# A minibinder interface on a YbaK domain protein

The site on this YbaK/aminoacyl-tRNA synthetase-associated domain-containing protein from Kickxellaceae poses a problem of mixed chemistry. Aromatic, leucine and proline side chains lie among exposed backbone groups, so a binder has to cover nonpolar surface without leaving polar atoms buried and unpaired. All structures here are computed, and each change in binding reflects a model's rating of the predicted interface, not a measurement.

Target sequence: MAPISAQYLVFFAAASKQEACDEVEQKRYQWPSGVQQVLKGLDSAGLTTSSRIFHVPPSYYEWPLYQRALSMGAPSPAHLCKMVVMENKRWQPAHCKLSGSNEKRRNLKYIGVVVQYVQTVNVSRMTDYVRTLSNNAVARNHFKFRLADEHTARKLTGFAKNGVSPVGMRQQIPLVVCAAIQRLRPPVVWMGGGDIDFKLAMPVQALLDSTQGMIADISDPAQ

Starting design, an 87-residue helical minibinder: MNKEIKKMLEEMADVFVEYHSKEEREKIKKIFEEAKEFLEENPEIYQEILKALDDLVEEYDEEELKRNALQAVVNKVFIDYMKSLES

This is the structural model for those sequences.
Amino acid sequence: MAPISAQYLVFFAAASKQEACDEVEQKRYQWPSGVQQVLKGLDSAGLTTSSRIFHVPPSYYEWPLYQRALSMGAPSPAHLCKMVVMENKRWQPAHCKLSGSNEKRRNLKYIGVVVQYVQTVNVSRMTDYVRTLSNNAVARNHFKFRLADEHTARKLTGFAKNGVSPVGMRQQIPLVVCAAIQRLRPPVVWMGGGDIDFKLAMPVQALLDSTQGMIADISDPAQ
Amino acid sequence: MNKEIKKMLEEMADVFVEYHSKEEREKIKKIFEEAKEFLEENPEIYQEILKALDDLVEEYDEEELKRNALQAVVNKVFIDYMKSLES
């Protein structure tokens, strides 16, 4: 087992208090199917010992961000993130095809974006970034990113609203992690854990490595 | 209480208040003041937590270790605060 780096120290402070949660661990077989999906994804990526699952009460979503952060030992409200599925409403199958070549471009109709709750996605900069992934071969007027509807997001990810995790998704979609998240100290994020009542915390680098995530400066402070 | 500890708790509180209303900021500041009072009344606890954390980590940033020790105190105070609301 690899030694735990200093960037995971927030897990250790909370973990010594969480050792009394052995009963919860022993009942994992009863956890919602979405959490089982996440656990399987973590295990497949070798991340079981470098990640943490939190069971939160139903009142969690009524709490201001500081209470949410403190309840899970997060160092700040800025460490609280969500994943949203963004859809290019102007996507066409031709965007993946090159005339006169066997080469195909990535399917960029749906993009997962990990963004802090204290930030919002800048759609214009997102569009510019996503265009670079196909060497700007697709004109900008073929892009209109909007939040995918809940049904579509659930079909793609396998997760319900408020439980969306970039780890363990049913279908692999391209993932962008907002650059503001790289500036977090410690560089650890809290996000959906596969179910509305469960949260996942993990290091930013582990998230990037396990999901082949990309970094882009596509968020702004929320007003 | 150590001047460094007071400064670190103030910096931690500043990080937490940034995204909240005036009413919420006052509640956050109260939680961090209670953590400060707890450490003044129990001066040995900070070093005990640091030692426990040091035993768990092979490689660490000393400042990050100190911050985590203080966060453990803040979390204790927060849990007690939340329990007091349940009554």
């Amino acid at each position: 087992m690899a030694p735990i780096s200093a960037q995971y120290l927030v897990f250790f402070a909370a973990a010594s208090k969480q050792e009394a949660c052995d009963e919860v661990e022993q009942k994992r077989y009863q956890w919602p199917s979405g959490v089982q999906q996440v656990l399987k994804g973590l295990d497949s990526a070798g991340l079981t010992t470098s990640s943490r699952i939190f069971h939160v009460p139903p009142s969690y979503y009524e709490w201001p961000l500081y209470q949410r952060a403190l309840s899970m030992g997060a160092p700040s409200p800025a460490h609280l993130c969500k994943m949203v599925v963004m859809e290019n409403k102007r996507w066409q199958p031709a965007h993946c095809k090159l005339s006169g070549s066997n080469e195909k471009r990535r399917n960029l109709k749906y993009i997962g974006v990990v963004v802090q709750y204290v930030q919002t996605v800048n759609v214009s900069r997102m569009t510019d970034y996503v265009r670079t992934l196909s060497n700007n071969a697709v004109a900008r007027n073929h892009f209109k990113f909007r939040l995918a509807d809940e049904h579509t997001a659930r079909k793609l990810t396998g997760f319900a609203k408020n439980g969306v995790s970039p780890v363990g998704m049913r279908q692999q979609i391209p993932l962008v992690v907002c650059a503001a998240i790289q500036r977090l100290r410690p560089p650890v994020v809290w996000m959906g854990g596969g179910d509305i009542d469960f949260k996942l915390a993990m290091p930013v680098q582990a998230l990037l490595d396990s999901t082949q995530g990309m970094i882009a400066d596509i968020s702004d402070p929320a007003q | 209480m150590n001047k460094e500890i007071k400064k670190m708790l103030e910096e931690m509180a500043d990080v937490f208040v940034e995204y909240h209303s005036k009413e919420e900021r006052e509640k956050i500041k109260k939680i961090f003041e209670e953590a400060k009072e707890f450490l003044e009344e129990n001066p040995e606890i900070y070093q005990e937590i640091l030692k426990a954390l040091d035993d768990l980590v092979e490689e660490y940033d000393e400042e990050e270790l100190k911050r985590n020790a203080l966060q453990a105190v803040v979390n204790k105070v927060f849990i007690d605060y939340m329990k007091s609301l349940e009554s």

At the start, binder residue Phe16 lies against target residues Tyr66, Leu70 and Pro75 to Pro77. The binder's His20, Glu24 and Ile28 gather around target Tyr66, and its Phe78 rests on the same target helix. Below, residues belong to the binder unless marked as the target's. Each design is made from, and compared with, the best design so far.

## Helix 1 and its neighbours

With tyrosine in place of Phe16, aspartate in place of Gln47 and methionine in place of Gln71, predicted affinity rises. Tyr16 keeps the old ring's contacts, reaches target Ala69 and hydrogen-bonds to the backbone of target Ala74, presumably through its hydroxyl. Met71 gives up glutamine's bond to that same backbone and settles against target Gly73, while position 47 has no lasting contact in either form. Elsewhere, Ile31 meets target Leu70 and Asn75 bonds to its backbone. The credit cannot be divided, and all three substitutions are carried forward.

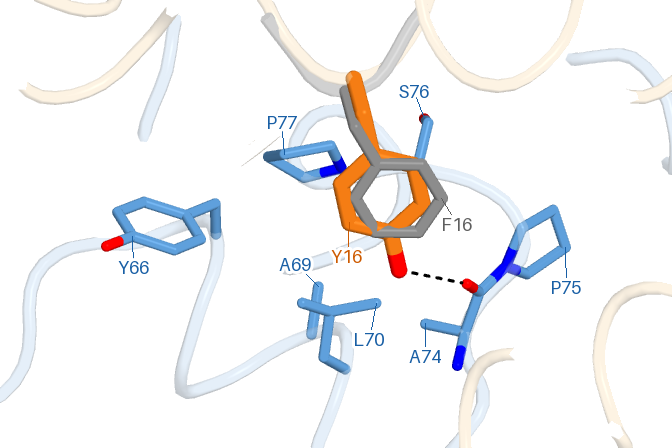
Tyrosine (orange) in place of Phe16 (gray), with target Tyr66, Leu70, Ala74 and Pro75 to Pro77 (blue). Only one of the repeated predictions is pictured each time, with dashes for its possible hydrogen bonds; some don't hold up in repeat predictions, and the text doesn't count them.

With isoleucine in place of Tyr19, glutamine in place of Glu64 and tyrosine in place of Asn68, the modelled interface deteriorates sharply. Tyr19 had leaned on target Val118, whereas Glu64 and Asn68 only grazed target Pro186 and Phe11, respectively. The model finds no reliable placement for this variant, leaving no new contacts to explain the loss.

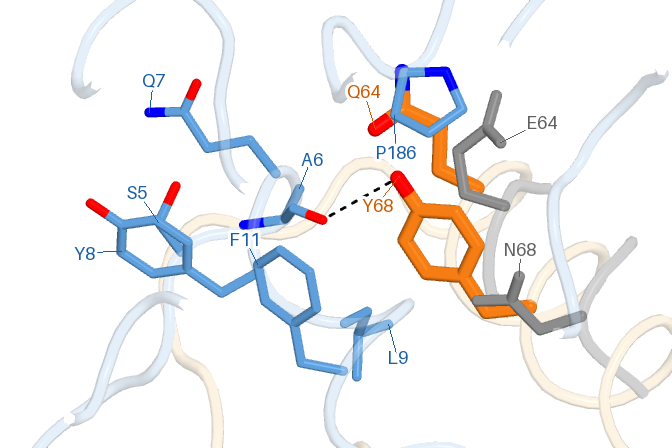
Tyrosine in place of Asn68 and glutamine in place of Glu64, near target Phe11 and Pro186.

A design with phenylalanine in place of Tyr16, valine in place of Ile28 and leucine in place of Glu63 is a poorer predicted binder. The pose shifts, Val28 still meets target Tyr66, and position 63 stays out of steady contact. Phe16 covers the same residues as tyrosine but cannot bond to target Ala74, which suggests that the hydroxyl is useful.

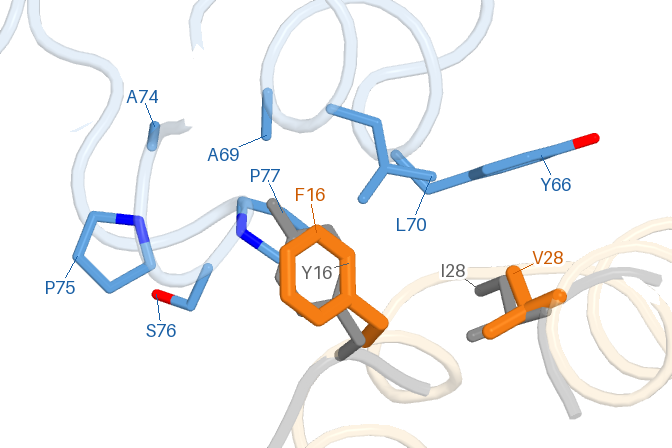
Phenylalanine in place of Tyr16 and valine in place of Ile28, with target Tyr66, Leu70 and Ala74.

Valine in place of Ile28, phenylalanine in place of Leu53 and aspartate in place of Glu64 also make the modelled interaction weaker. In a shifted pose, Phe53 gains contact with target Leu9 and Asp64 sits more firmly on target Pro186. These additions do not account for the decline. Valine, shared with the previous design, may cover target Tyr66 less fully than isoleucine.

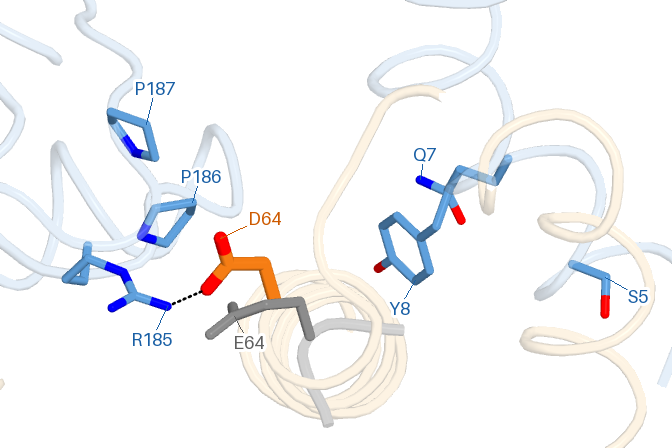
Aspartate in place of Glu64, beside target Arg185, Pro186 and Pro187.

With leucine in place of Val15, glutamate in place of Tyr16 and isoleucine in place of Tyr60, predicted affinity falls steeply. No dependable pose emerges. Val15 had only brushed target Pro75 to Pro77, and Tyr60 had no steady partner. The likeliest cause is therefore glutamate, which trades a well-packed ring for a charge in a largely nonpolar pocket.

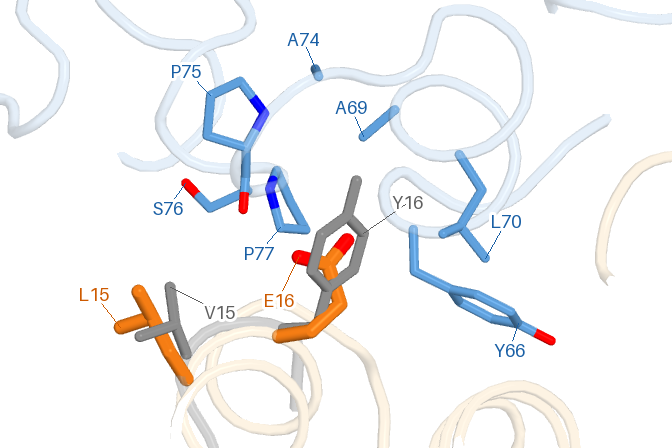
Glutamate in place of Tyr16 and leucine in place of Val15, overlaid on the earlier pose near target Tyr66, Leu70 and Pro75.

## Helix 4 and the residues around target Tyr66

A design with histidine in place of Glu63, proline in place of Glu64 and glycine in place of Asn68 is predicted to bind far worse. The original residues touched the target lightly at most, yet the complex becomes uncertain. Proline and glycine both tend to destabilize helices, so the damage may be to helix 4 itself.

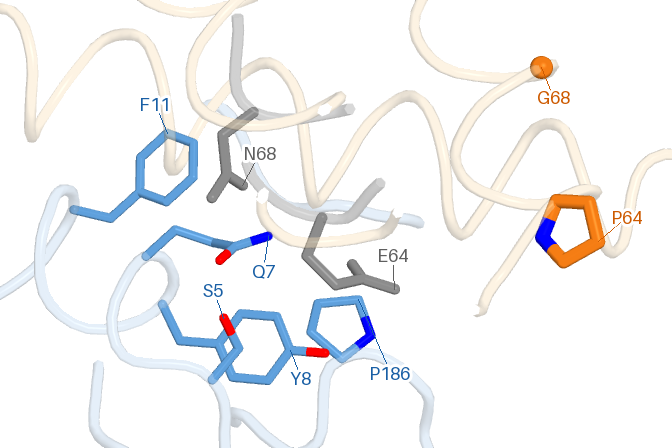
Proline in place of Glu64 and glycine in place of Asn68, overlaid on the earlier pose near target Phe11 and Pro186.

With phenylalanine in place of Tyr16, valine in place of Glu24 and glutamine in place of Met71, the modelled interaction gets much weaker. Val24 remains on target Tyr66, but position 16 loses target Ala69 and the bond to target Ala74. Gln71 merely skims the target loop at Gly73 to Pro75. As the pose moves, Ile31 and Asn75 lose their hold on target Leu70, undoing the first design's new contacts there.

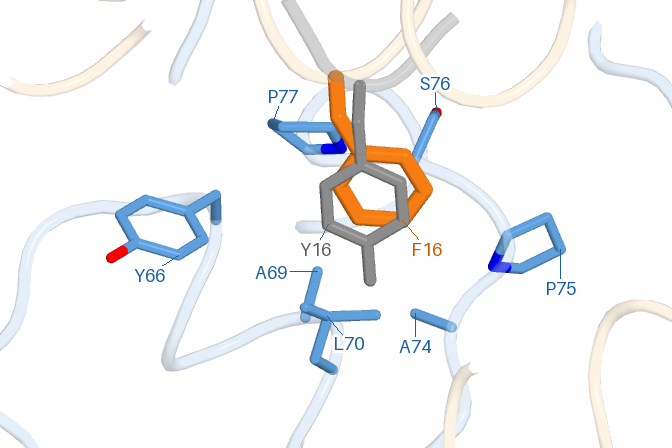
Phenylalanine in place of Tyr16, with target Ala69, Leu70 and Ala74.

Alanine in place of Val15, phenylalanine in place of Ile28 and tyrosine in place of Glu59 give a much poorer predicted binder. The model cannot place it with confidence. Val15 and Glu59 had been marginal contacts, while Ile28 sat against target Tyr66, where a bulky ring may not fit.

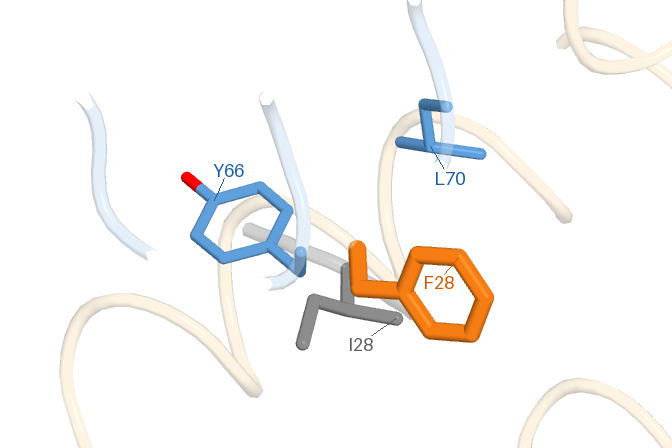
Phenylalanine in place of Ile28, overlaid on the earlier pose beside target Tyr66 and Leu70.

With arginine in place of His20, proline in place of Leu53 and threonine in place of Glu59, predicted affinity falls a long way. Arg20 still touches target Tyr66, but lacks histidine's bond to that residue's backbone and its contact with target Pro77. The binder shifts, and Tyr19 leaves target Val118. Thr59 remains peripheral, and although Pro53 reaches target Phe11, it may distort helix 3.

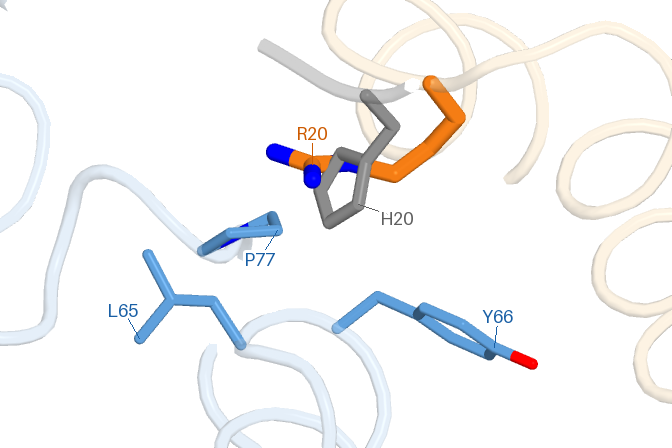
Arginine in place of His20, with target Leu65, Tyr66 and Pro77.

When the design carries valine in place of Ile28, isoleucine in place of Tyr60 and glutamine in place of Phe78, the modelled interface deteriorates badly. Val28 keeps target Tyr66, and Ile60 just brushes target Gln7. Gln78 retains target Gln67 and Leu70 but loses Ser71, and the shifted pose breaks Asn75's bond to target Leu70. A flexible amide probably covers this helix face less well than an aromatic ring.

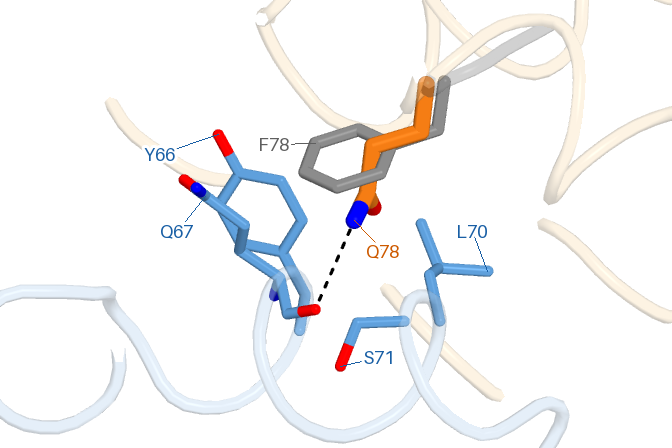
Glutamine in place of Phe78, with target Gln67, Leu70 and Ser71.

With leucine in place of Glu24, asparagine in place of Leu65 and isoleucine in place of Val74, the design is predicted to bind much worse. Its position on the target is unresolved. Glu24 had lain against target Tyr66, Val74 had grazed target Leu70, and Leu65 had no lasting partner. These contacts offer no clear explanation.

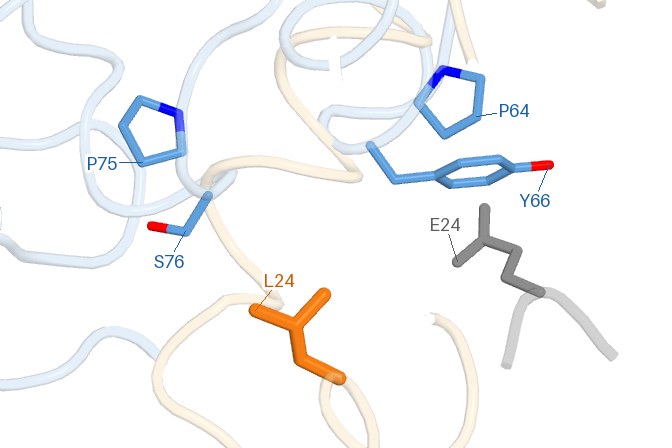
Leucine in place of Glu24, overlaid on the earlier pose near target Pro64 and Tyr66.

Glutamate in place of Tyr19, methionine in place of Leu65 and aspartate in place of Asn75 bring a large fall in predicted affinity. Again no pose is trustworthy. Position 65 had no steady contact, but the ring that lay on target Val118 is gone. Aspartate also lacks asparagine's side-chain hydrogen-bond donor, so it may be repelled by the backbone carbonyl of target Leu70.

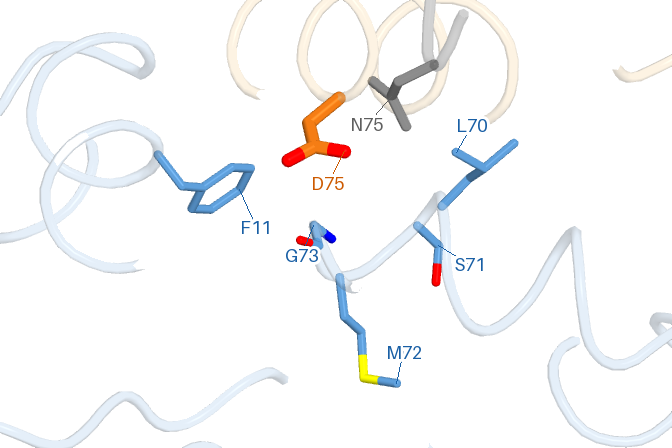
Aspartate in place of Asn75, near target Leu70, Ser71 and Gly73.

With phenylalanine in place of Tyr16, serine in place of Glu24 and glutamine in place of Met71, the modelled interaction is far weaker. Ser24 still meets target Tyr66, and Gln71 makes only glancing contacts. The bond to target Ala74 disappears, as do the links from Ile31 and Asn75 to target Leu70. This repeats the pattern seen with Val24 and points to the shared substitutions at 16 and 71, although losing Glu24 could matter in both designs.

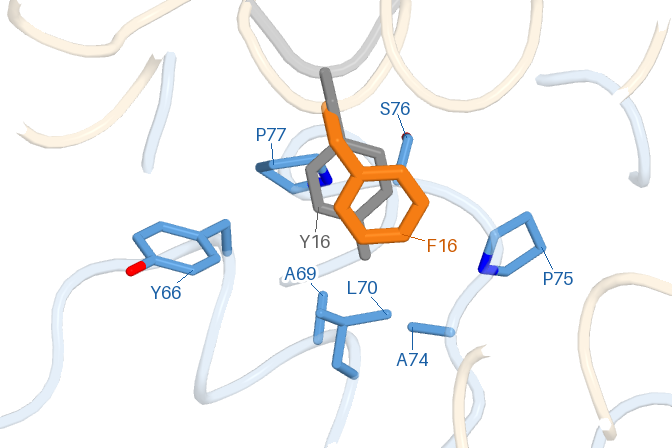
Phenylalanine in place of Tyr16, among target Tyr66, Ala69, Leu70 and Ala74.

## The start of helix 4 and its preceding loop

With phenylalanine in place of Tyr60, aspartate in place of Glu64 and leucine in place of Asn68, the modelled interface improves. The pose shifts, and Phe60 lies on target Pro187, Val188 and Pro203, where tyrosine had no steady contact. Leu68 meets target Pro186. Asp64 rests on target Pro186 and Pro187 and forms a salt bridge with target Arg185, which Asp61 now also engages.

Nonpolar side chains suit this proline-rich patch, and carboxylates suit its arginine. Asp64 formed no such bridge in the earlier, weaker design that contained it, so it seems to depend on its companions. All three substitutions are kept.

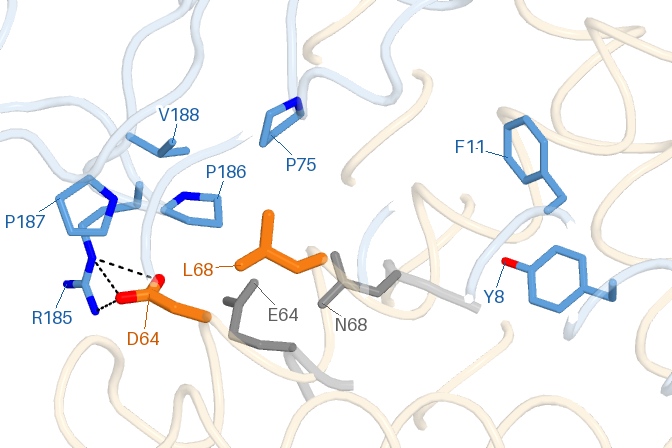
Leucine in place of Asn68 and aspartate in place of Glu64, with target Arg185, Pro186 and Pro187.

A design with alanine in place of Ile28, histidine in place of Phe32 and threonine in place of Asp64 is predicted to bind far worse. No convincing pose remains. Threonine cannot form the salt bridge with target Arg185, and alanine offers target Tyr66 little surface. Phe32 only grazed target Leu70, but it may support the binder's core.

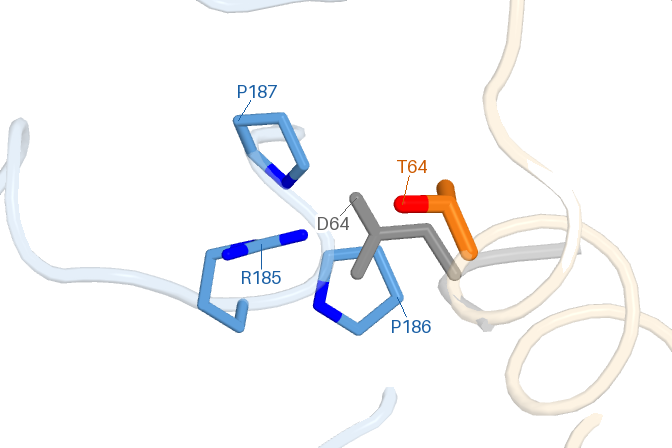
Threonine in place of Asp64, overlaid on the earlier pose beside target Arg185, Pro186 and Pro187.

## The resulting interface

The best design overall carries Tyr16, Asp47, Phe60, Asp64, Leu68 and Met71. It is a better predicted binder than the start, and its interface is modelled with confidence.

Final design: MNKEIKKMLEEMADVYVEYHSKEEREKIKKIFEEAKEFLEENPEIYDEILKALDDLVEEFDEEDLKRLALMAVVNKVFIDYMKSLES

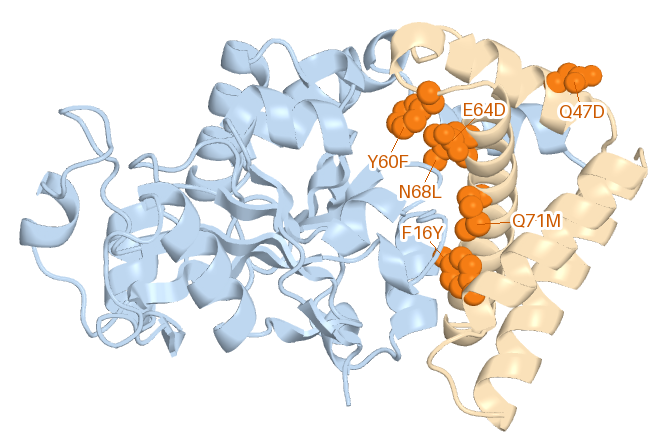
The final complex, with the target pale blue, the binder pale orange and side chains that differ from the start as orange spheres.

Because substitutions came in groups, preferences at single positions are inferences. Around target Tyr66 and Leu70, the predictions favor tyrosine at 16, which combines ring packing with hydrogen bonds to the backbone of target Leu70 and Ala74. They favor supporting it with histidine at 20, glutamate at 24, isoleucine at 28, methionine at 71, a hydrogen-bond donor at 75 and aromatic rings at 19 and 78. At target Arg185 to Val188, they favor nonpolar phenylalanine and leucine at 60 and 68, with aspartates at 61 and 64.

The predictions count against designs that put a negative charge at 16, 19 or 75, make position 28 smaller or bulkier, or introduce proline or glycine into the binder's helices.